A binder for this site on a bacterial BrnT family toxin faced a problem of mixed chemistry. The surface presented aromatic and aliphatic side chains from helices, strands and loops, interspersed with acidic groups, lysines and stretches of backbone. Covering the nonpolar parts could release water favorably, but any polar group buried along with them would need a new partner.

Target sequence: MVDLNQMTGFDWDPGNSRKSTDKHGISQAEAEQVFFNDPLIVADDVKHSTAEPRFNALGKTSEGRLLHVTFTLRQSSTLIRVISARAMNRKERTLYEKA

Starting nanobody (VHH) sequence: EVQLVESGGGLVQAGGSLRLSCAASGFTFFVFEMGWYRQAPGKQRVVVASIFLFVITNYANSVKGRFTISRDNAKNTVYLQMNSLKPEDTAVYYCARIRLGLDDIEYSWGQGTQVTVSS

The predicted pose of the binder on its target:
């Protein structure tokens, strides 16, 4: 990590690596792209936060696919762990257009 | 409780520089979009610069090349370096956290810091 204050990557293992692909047809690469394309907007998931904070992101892939990504942070907040990724629903698309 | 505290404002002559700081607490700082907004007397609050998780994403056209937004995630602080200041940059500058709300985009604001640029 060149800058200790920056996120450095993604946390994939067998527990999450195929979940969104198998359920929603969303690849690891598509889920990751959301975090590098403008706009990106994030919310706390306080209802599902327990010992590990969870977040919801609305963003888009490089090809413009609009995704909702649930994620948490690992390794002292240096890695993004995607929990699930799916297409945005209508309400989410409406909110996203305001971003 | 979300808290945003701006500092670094003041009076400066045209052509001068200031660096604004915004200390953030009460939330997971680095996953949220942060921004600097400004409001001149009698005007609407408008975006100056914003920064997403990994990417600087916005500069108002009037400040491009003169202002630089940055963040320090270890200190939970966002900065605005302002160079080549002009009298039209005179305003109260606000730090903002931008998040997705239940029904709309939600902003959390600091108290603001005054920047006054004399000619």
């Amino acid at each position: 990590m060149v800058d200790l204050n920056q996120m450095t990557g993604f946390d994939w293992d067998p527990g999450n690596s195929r979940k969104s692909t198998d359920k929603h047809g969303i690849s690891q690469a598509e889920a990751e792209q959301v975090f590098f394309n403008d706009p990106l907007i994030v919310a706390d998931d306080v209802k599902h936060s327990t010992a590990e904070p969870r977040f919801n992101a609305l963003g888009k892939t490089s090809e413009g696919r609009l995704l909702h990504v649930t994620f948490t942070l690992r390794q002292s907040s240096t890695l993004i762990r995607v929990i699930s990724a799916r297409a945005m629903n209508r309400k989410e698309r409406t909110l996203y257009e305001k971003a | 409780e979300v808290q945003l505290v701006e500092s670094g404002g003041g009076l400066v002559q045209a052509g001068g520089s200031l660096r604004l700081s915004c200390a953030a607490s009460g939330f997971t700082f680095f996953v949220f979009e942060m921004g600097w907004y400004r409001q001149a007397p009698g005007k609407q609050r408008v975006v100056v610069a914003s920064i997403f998780l990994f990417v600087i994403t916005n500069y108002a056209n009037s400040v491009k090349g003169r202002f630089t937004i940055s963040r320090d995630n270890a200190k939970n602080t966002v900065y605005l370096q302002m160079n080549s200041l002009k009298p039209e940059d005179t305003a109260v500058y606000y730090c903002a956290r931008i998040r997705l709300g239940l029904d709309d985009i939600e902003y959390s604001w600091g108290q603001g810091t005054q920047v006054t640029v004399s000619s």

All structures were models, and computation rather than experiment decided whether a mutation helped binding, harmed it or left it alone. Residues were numbered sequentially along each chain, not by an antibody scheme. Each mutant was built from and compared with the baseline, the best design up to that point, initially the starting nanobody.

The first mutant changed binder Phe32 to Lys in CDR1 and Phe54 to Tyr in CDR2. Phe32 had rested on target Val42, Ala43 and Asp44, and Phe54 on target Met7, Phe36 and Ile80. Predicted binding was greatly reduced, and no reliable pose emerged. Both mutations brought polar groups to largely nonpolar contacts, so either could have carried a desolvation cost.

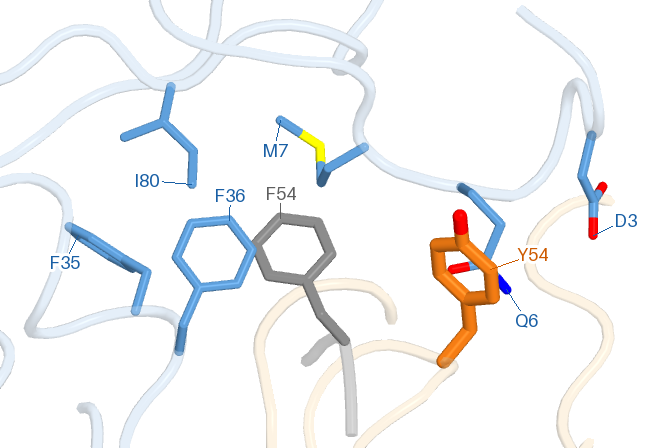
Binder Phe54 to Tyr, overlaid on the baseline pose near target Met7, Phe36 and Ile80, with the old side chain gray, the new one orange and target residues blue. The close-ups each come from a single predicted structure, whose polar contacts are dashed; the text counts only contacts that most of the models share.

Binder Phe54 to Val was then paired with Arg99 to Val in CDR3, where the arginine had touched target Ala43. The modelled interface deteriorated severely, leaving the nanobody's placement uncertain. Valine probably could not span the patch that the phenyl ring had covered, although the mutation at 99 may also have mattered.

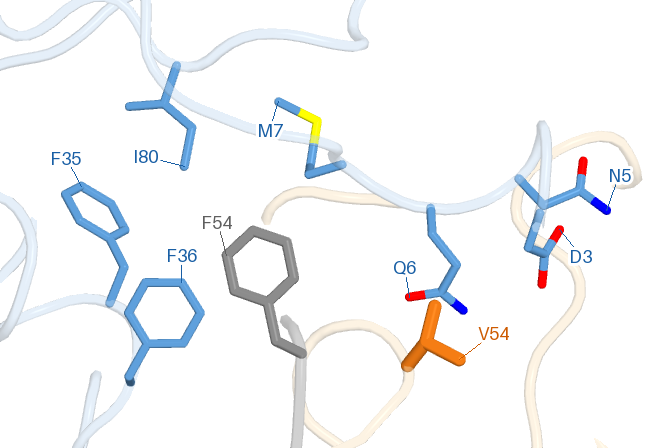
Binder Phe54 to Val, overlaid on the baseline pose near target Met7, Phe35, Phe36 and Ile80.

Binder Thr28 to Ser and Phe32 to Ser altered the CDR1 contacts with target Phe55 and the target's Val42 to Asp44 segment, respectively. Predicted affinity decreased steeply. No dependable complex was obtained, but the removal of nonpolar surface at both positions was a plausible cause.

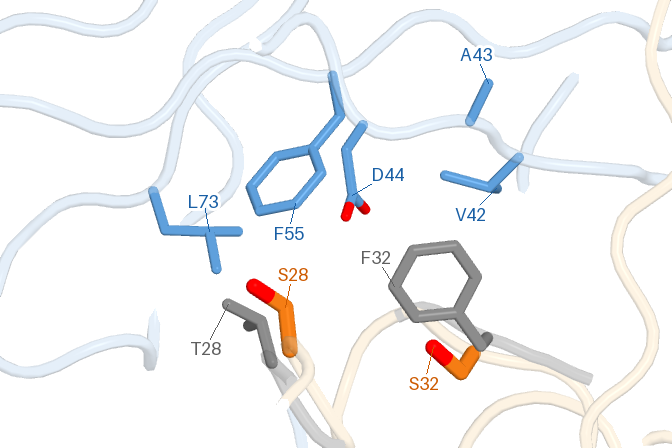
Binder Thr28 to Ser and Phe32 to Ser, overlaid on the baseline pose beside target Val42, Ala43, Asp44 and Phe55.

Binder Phe30 to Val, made alone, replaced a CDR1 ring that lay against target Met7, Leu73 and Ser77. The modelled interaction got much stronger, and this mutant became the baseline. Val30 kept only the Met7 contact, while binder Val31 gained packing against target Val42 and binder Asn58 formed a hydrogen bond to target Asp38. The smaller side chain may have let the nanobody settle more favorably, even though it touched less of the target itself.

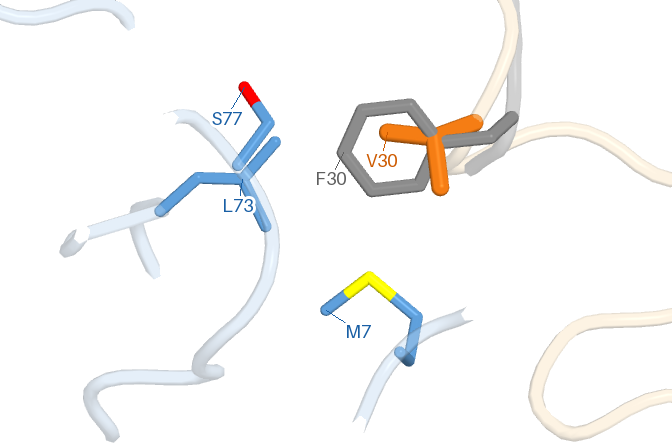
Binder Phe30 to Val, with target Met7, Leu73 and Ser77.

The neighboring binder residue, Val31, sat among target Val42, Phe55, Phe71 and Leu73. With Val31 to Leu, predicted binding was sharply reduced and the pose became unreliable. Since leucine is also hydrophobic, the likely difficulty was shape: a longer side chain, branched one carbon farther out, in a closely fitted space.

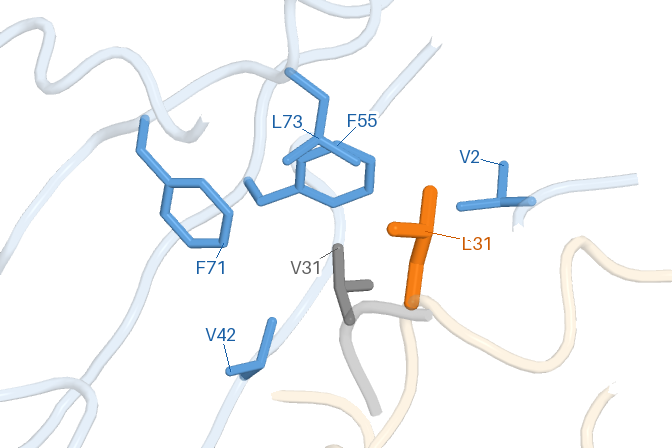
Binder Val31 to Leu, with target Val42, Phe55, Phe71 and Leu73.

Binder Val31 to Thr, in that same cluster, came with Ile98 to Thr, at a CDR3 residue that only grazed target Ile41. The modelled interaction got far weaker, with no trustworthy geometry. Threonine resembles valine in shape but trades a methyl for a hydroxyl, which may have been costly to bury. The share due to position 98 remained unknown.

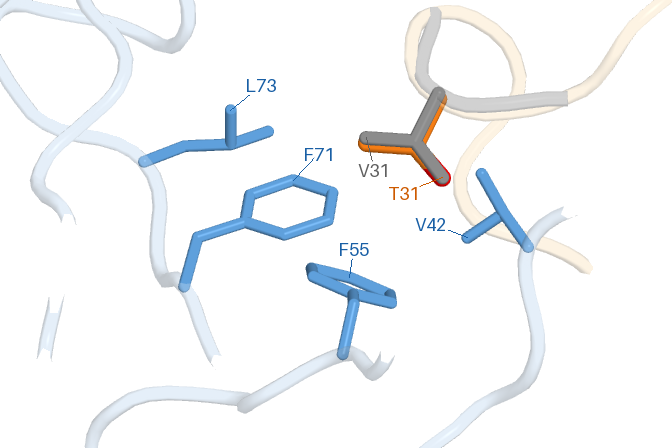
Binder Val31 to Thr, overlaid on the baseline pose among target Val42, Phe55, Phe71 and Leu73.

Another mutant combined binder Val31 to Asp with Ile56 to Tyr, replacing a CDR2 side chain that leaned on target Phe36. Predicted affinity decreased greatly, and the nanobody could not be placed with confidence. A carboxylate would be poorly solvated among the nonpolar groups around position 31, and the bulk of tyrosine may have added a separate penalty.

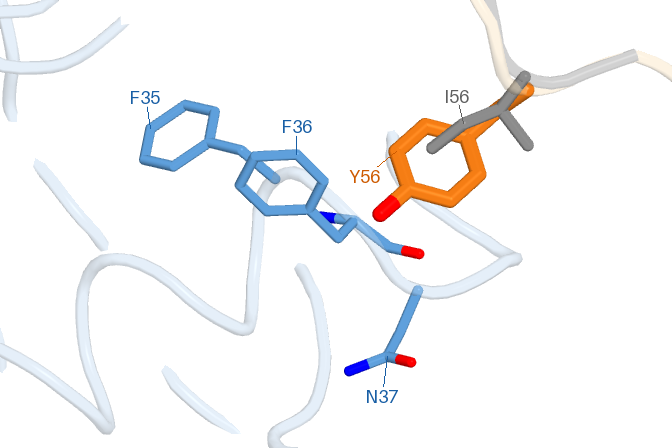
Binder Ile56 to Tyr, overlaid on the baseline pose near target Phe35, Phe36 and Asn37.

Binder Arg99 to Ile was tested by itself. The arginine had made only glancing contact with target Ile41 through Asp44. The modelled interface deteriorated drastically, and no convincing pose remained. Such light contacts did not explain the loss, though a β-branched residue might have disturbed the conformation of CDR3.

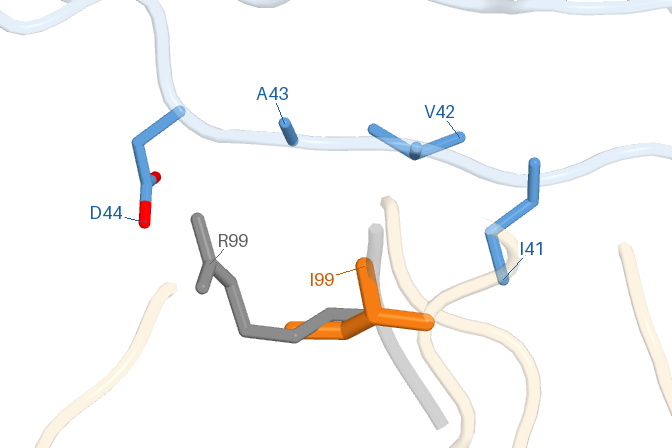
Binder Arg99 to Ile, overlaid on the baseline pose along target Ile41, Val42, Ala43 and Asp44.

Farther along CDR3, binder Asp103 to Met and Asp104 to Ser were made together. Asp103 had formed a salt bridge with target Lys91 and a backbone hydrogen bond with target Lys98, while Asp104 had paired with the charge of Lys98. Predicted binding was much reduced. Met103 merely brushed target Leu95 and Lys98, and Ser104 scarcely reached Leu95. Losing both ion pairs with this helix was the probable cause, though their separate values were unresolved.

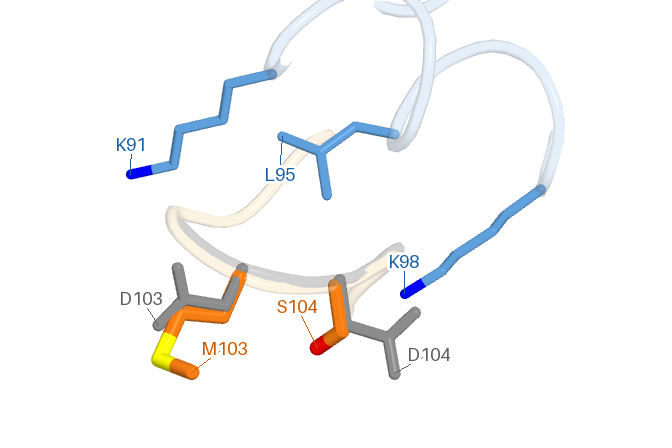
Binder Asp103 to Met and Asp104 to Ser, with target Lys91, Leu95 and Lys98.

In CDR1, binder Thr28 to Trp and Phe32 to Lys replaced residues then in contact with target Phe55 and Val42, respectively. A large decrease in predicted affinity followed, without a credible pose. The indole may have crowded its site, or lysine may have been a poor substitute for a ring against nonpolar surface.

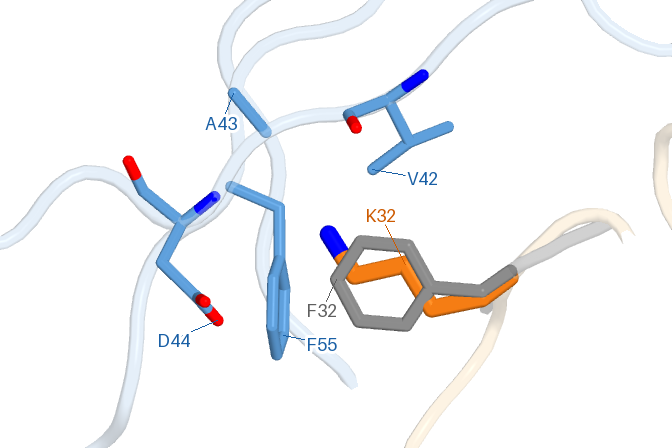
Binder Phe32 to Lys, overlaid on the baseline pose near target Val42, Ala43, Asp44 and Phe55.

Binder Phe32 to Tyr, at the same Val42 contact, was combined with Ile105 to Val, at a CDR3 residue lodged against target Ile41, Lys98 and Ala99. The modelled interaction got much weaker, and its arrangement was uncertain. One added hydroxyl and one lost carbon were enough, suggesting that at least one of these sites was exacting.

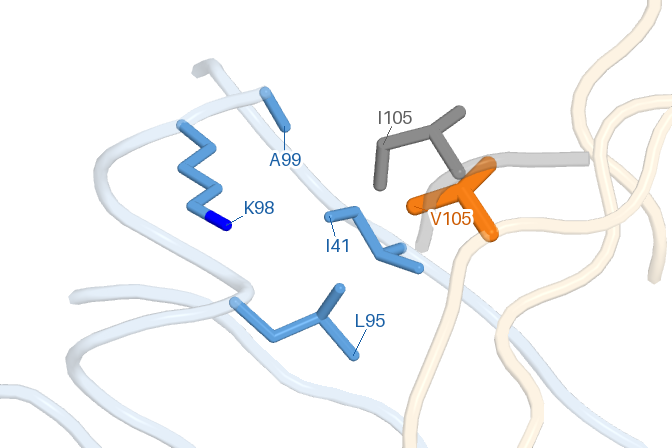
Binder Ile105 to Val, with target Ile41, Leu95, Lys98 and Ala99.

Next came binder Leu53 to Met and Arg99 to Ala. Leu53, in CDR2, had lightly touched target Met7, Phe35, Leu40 and Ile80, and Arg99 had skimmed target Ile41 through Asp44. The modelled interface improved, and both mutations joined Val30 in the baseline. Met53 packed against target Phe35, Phe71 and Ile80, Ala99 made only faint contact with Ile41 and Val42, and binder Arg97 gained a salt bridge with target Asp44. Flexible methionine probably reached the nonpolar surface more easily, and alanine may have made room for the new ion pair, but neither could be credited alone.

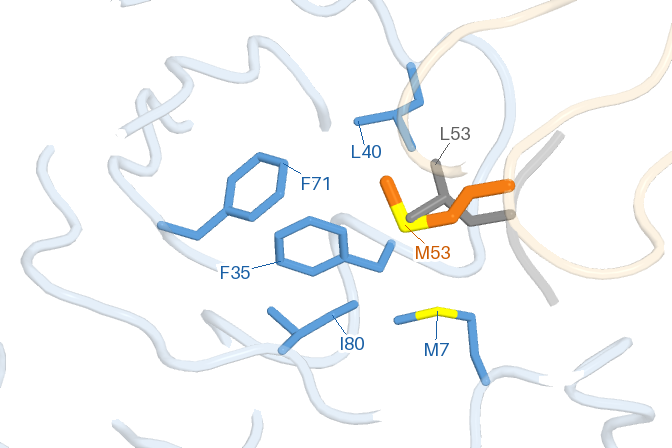
Binder Leu53 to Met, with target Met7, Phe35, Leu40, Phe71 and Ile80.

Also in CDR2, binder Phe52 to Arg accompanied Val55 to Gly. The ring had lain on target Asp38 and Leu40, while the valine hardly met target Asn5. Predicted affinity increased, and both were carried into the baseline. Arg52 kept the Leu40 contact, formed a salt bridge with Asp38 and hydrogen-bonded to the backbone of target Phe35 and Asn37. Gly55 just grazed target Gln6, binder Met53 gained contact with target Met7, and binder Asn58 lost its bond to Asp38. Arginine seemed the better match for this polar edge, although the effect of glycine was not separated.

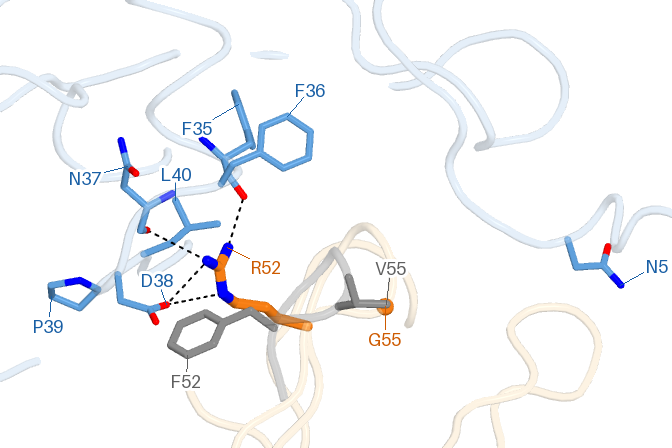
Binder Phe52 to Arg and Val55 to Gly, with target Asn5, Phe35, Asn37, Asp38 and Leu40.

Binder Arg52 to Asn, at the center of that polar network, was tested with Leu100 to Asp. Leu100, in CDR3, had nestled among target Ile41, Ala43, Leu58 and Leu95, its backbone hydrogen-bonded to those of target Val42 and Asp44. Predicted binding was severely reduced, and the complex had no well-defined pose. Burying a charge in place of leucine was a likely penalty, and asparagine could not have supplied the salt bridge at 52.

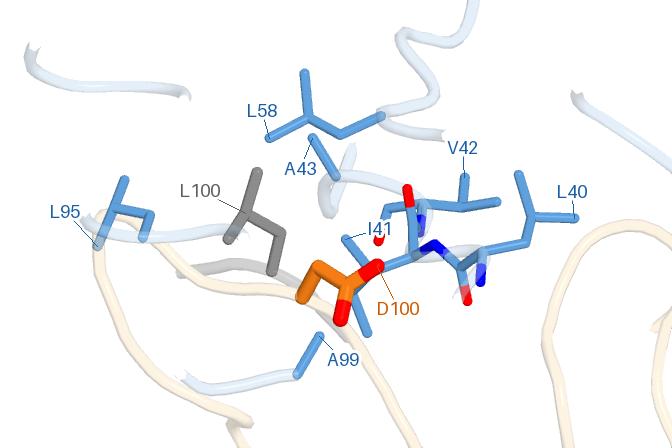
Binder Leu100 to Asp, overlaid on the baseline pose among target Ile41, Ala43, Leu58 and Leu95.

Binder Arg52 to Glu, alone, reversed the charge facing target Asp38. The modelled interaction got weaker. Glu52 packed against target Leu40 and hydrogen-bonded to its backbone, and binder Met53 picked up target Ile80, but the new carboxylate lay close to Asp38. Repulsion in place of attraction probably outweighed those gains.

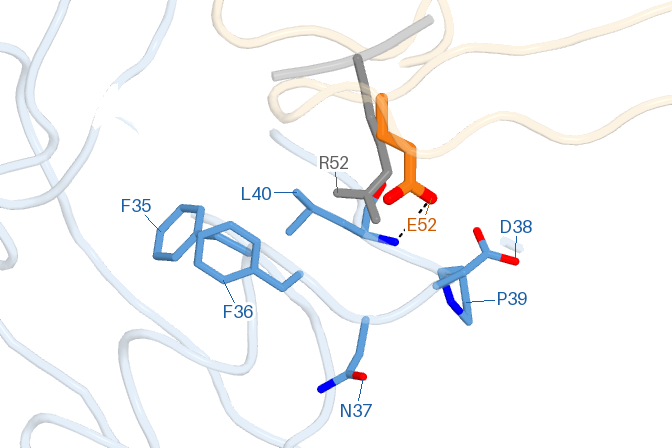
Binder Arg52 to Glu, with target Phe35, Asn37, Asp38 and Leu40.

Binder Arg52 to Lys and Asp104 to Thr changed the salt-bridge partners of target Asp38 and Lys98, respectively. The modelled interface deteriorated. Lys52 retained the Asp38 bridge and Leu40 contact but lacked arginine's bonds to the target backbone, and Thr104 gave up Lys98 for a slight touch on target Leu95. Either loss could have been responsible. New contacts from binder Met53, Asn58 and Asn73 to target Ile80, Asp38 and Gln6, respectively, apparently did not compensate.

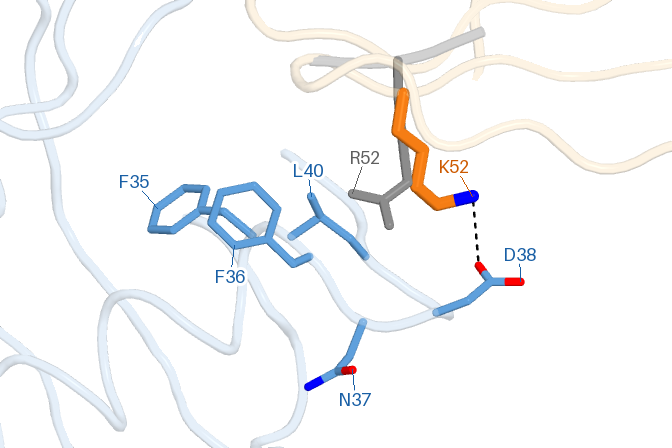
Binder Arg52 to Lys, with target Phe35, Asn37, Asp38 and Leu40.

The highest-ranked design in the series therefore carried Phe30 to Val, Phe52 to Arg, Leu53 to Met, Val55 to Gly and Arg99 to Ala. Its interface was modelled with confidence, and its predicted binding was greatly improved over the start.

Final nanobody sequence: EVQLVESGGGLVQAGGSLRLSCAASGFTFVVFEMGWYRQAPGKQRVVVASIRMFGITNYANSVKGRFTISRDNAKNTVYLQMNSLKPEDTAVYYCARIALGLDDIEYSWGQGTQVTVSS

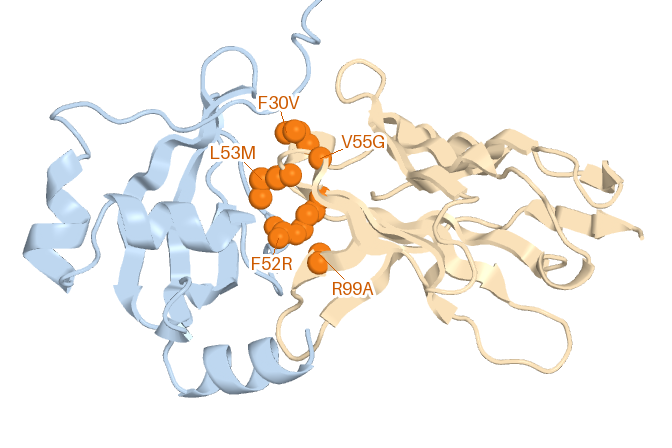
The whole final complex, with the target pale blue, the binder pale orange and the side chains that differ from the start as orange spheres.

The predictions favored closely fitted nonpolar side chains in three regions. Binder Val31 met target Phe55, Phe71 and Leu73, flanked by binder Thr28 and Phe32. Binder Met53, Phe54 and Ile56 covered the surface around target Met7, Phe35, Phe36 and Ile80. Binder Leu100 and Ile105 gathered around target Ile41, with Leu100 also pairing backbone to backbone. Around these regions the models preferred complementary charges: binder Arg52 and Arg97 opposite target Asp38 and Asp44, and binder Asp103 and Asp104 opposite target Lys91 and Lys98.

Single mutations argued for valine over phenylalanine at binder position 30, and against leucine at 31, glutamate at 52 and isoleucine at 99, where the best design had alanine. Less directly, the paired mutations cautioned against polar or charged groups at 31, 32, 54 and 100, against trimming Phe32, Phe54 or Ile105, and against removing the CDR3 aspartates that faced the target's lysines.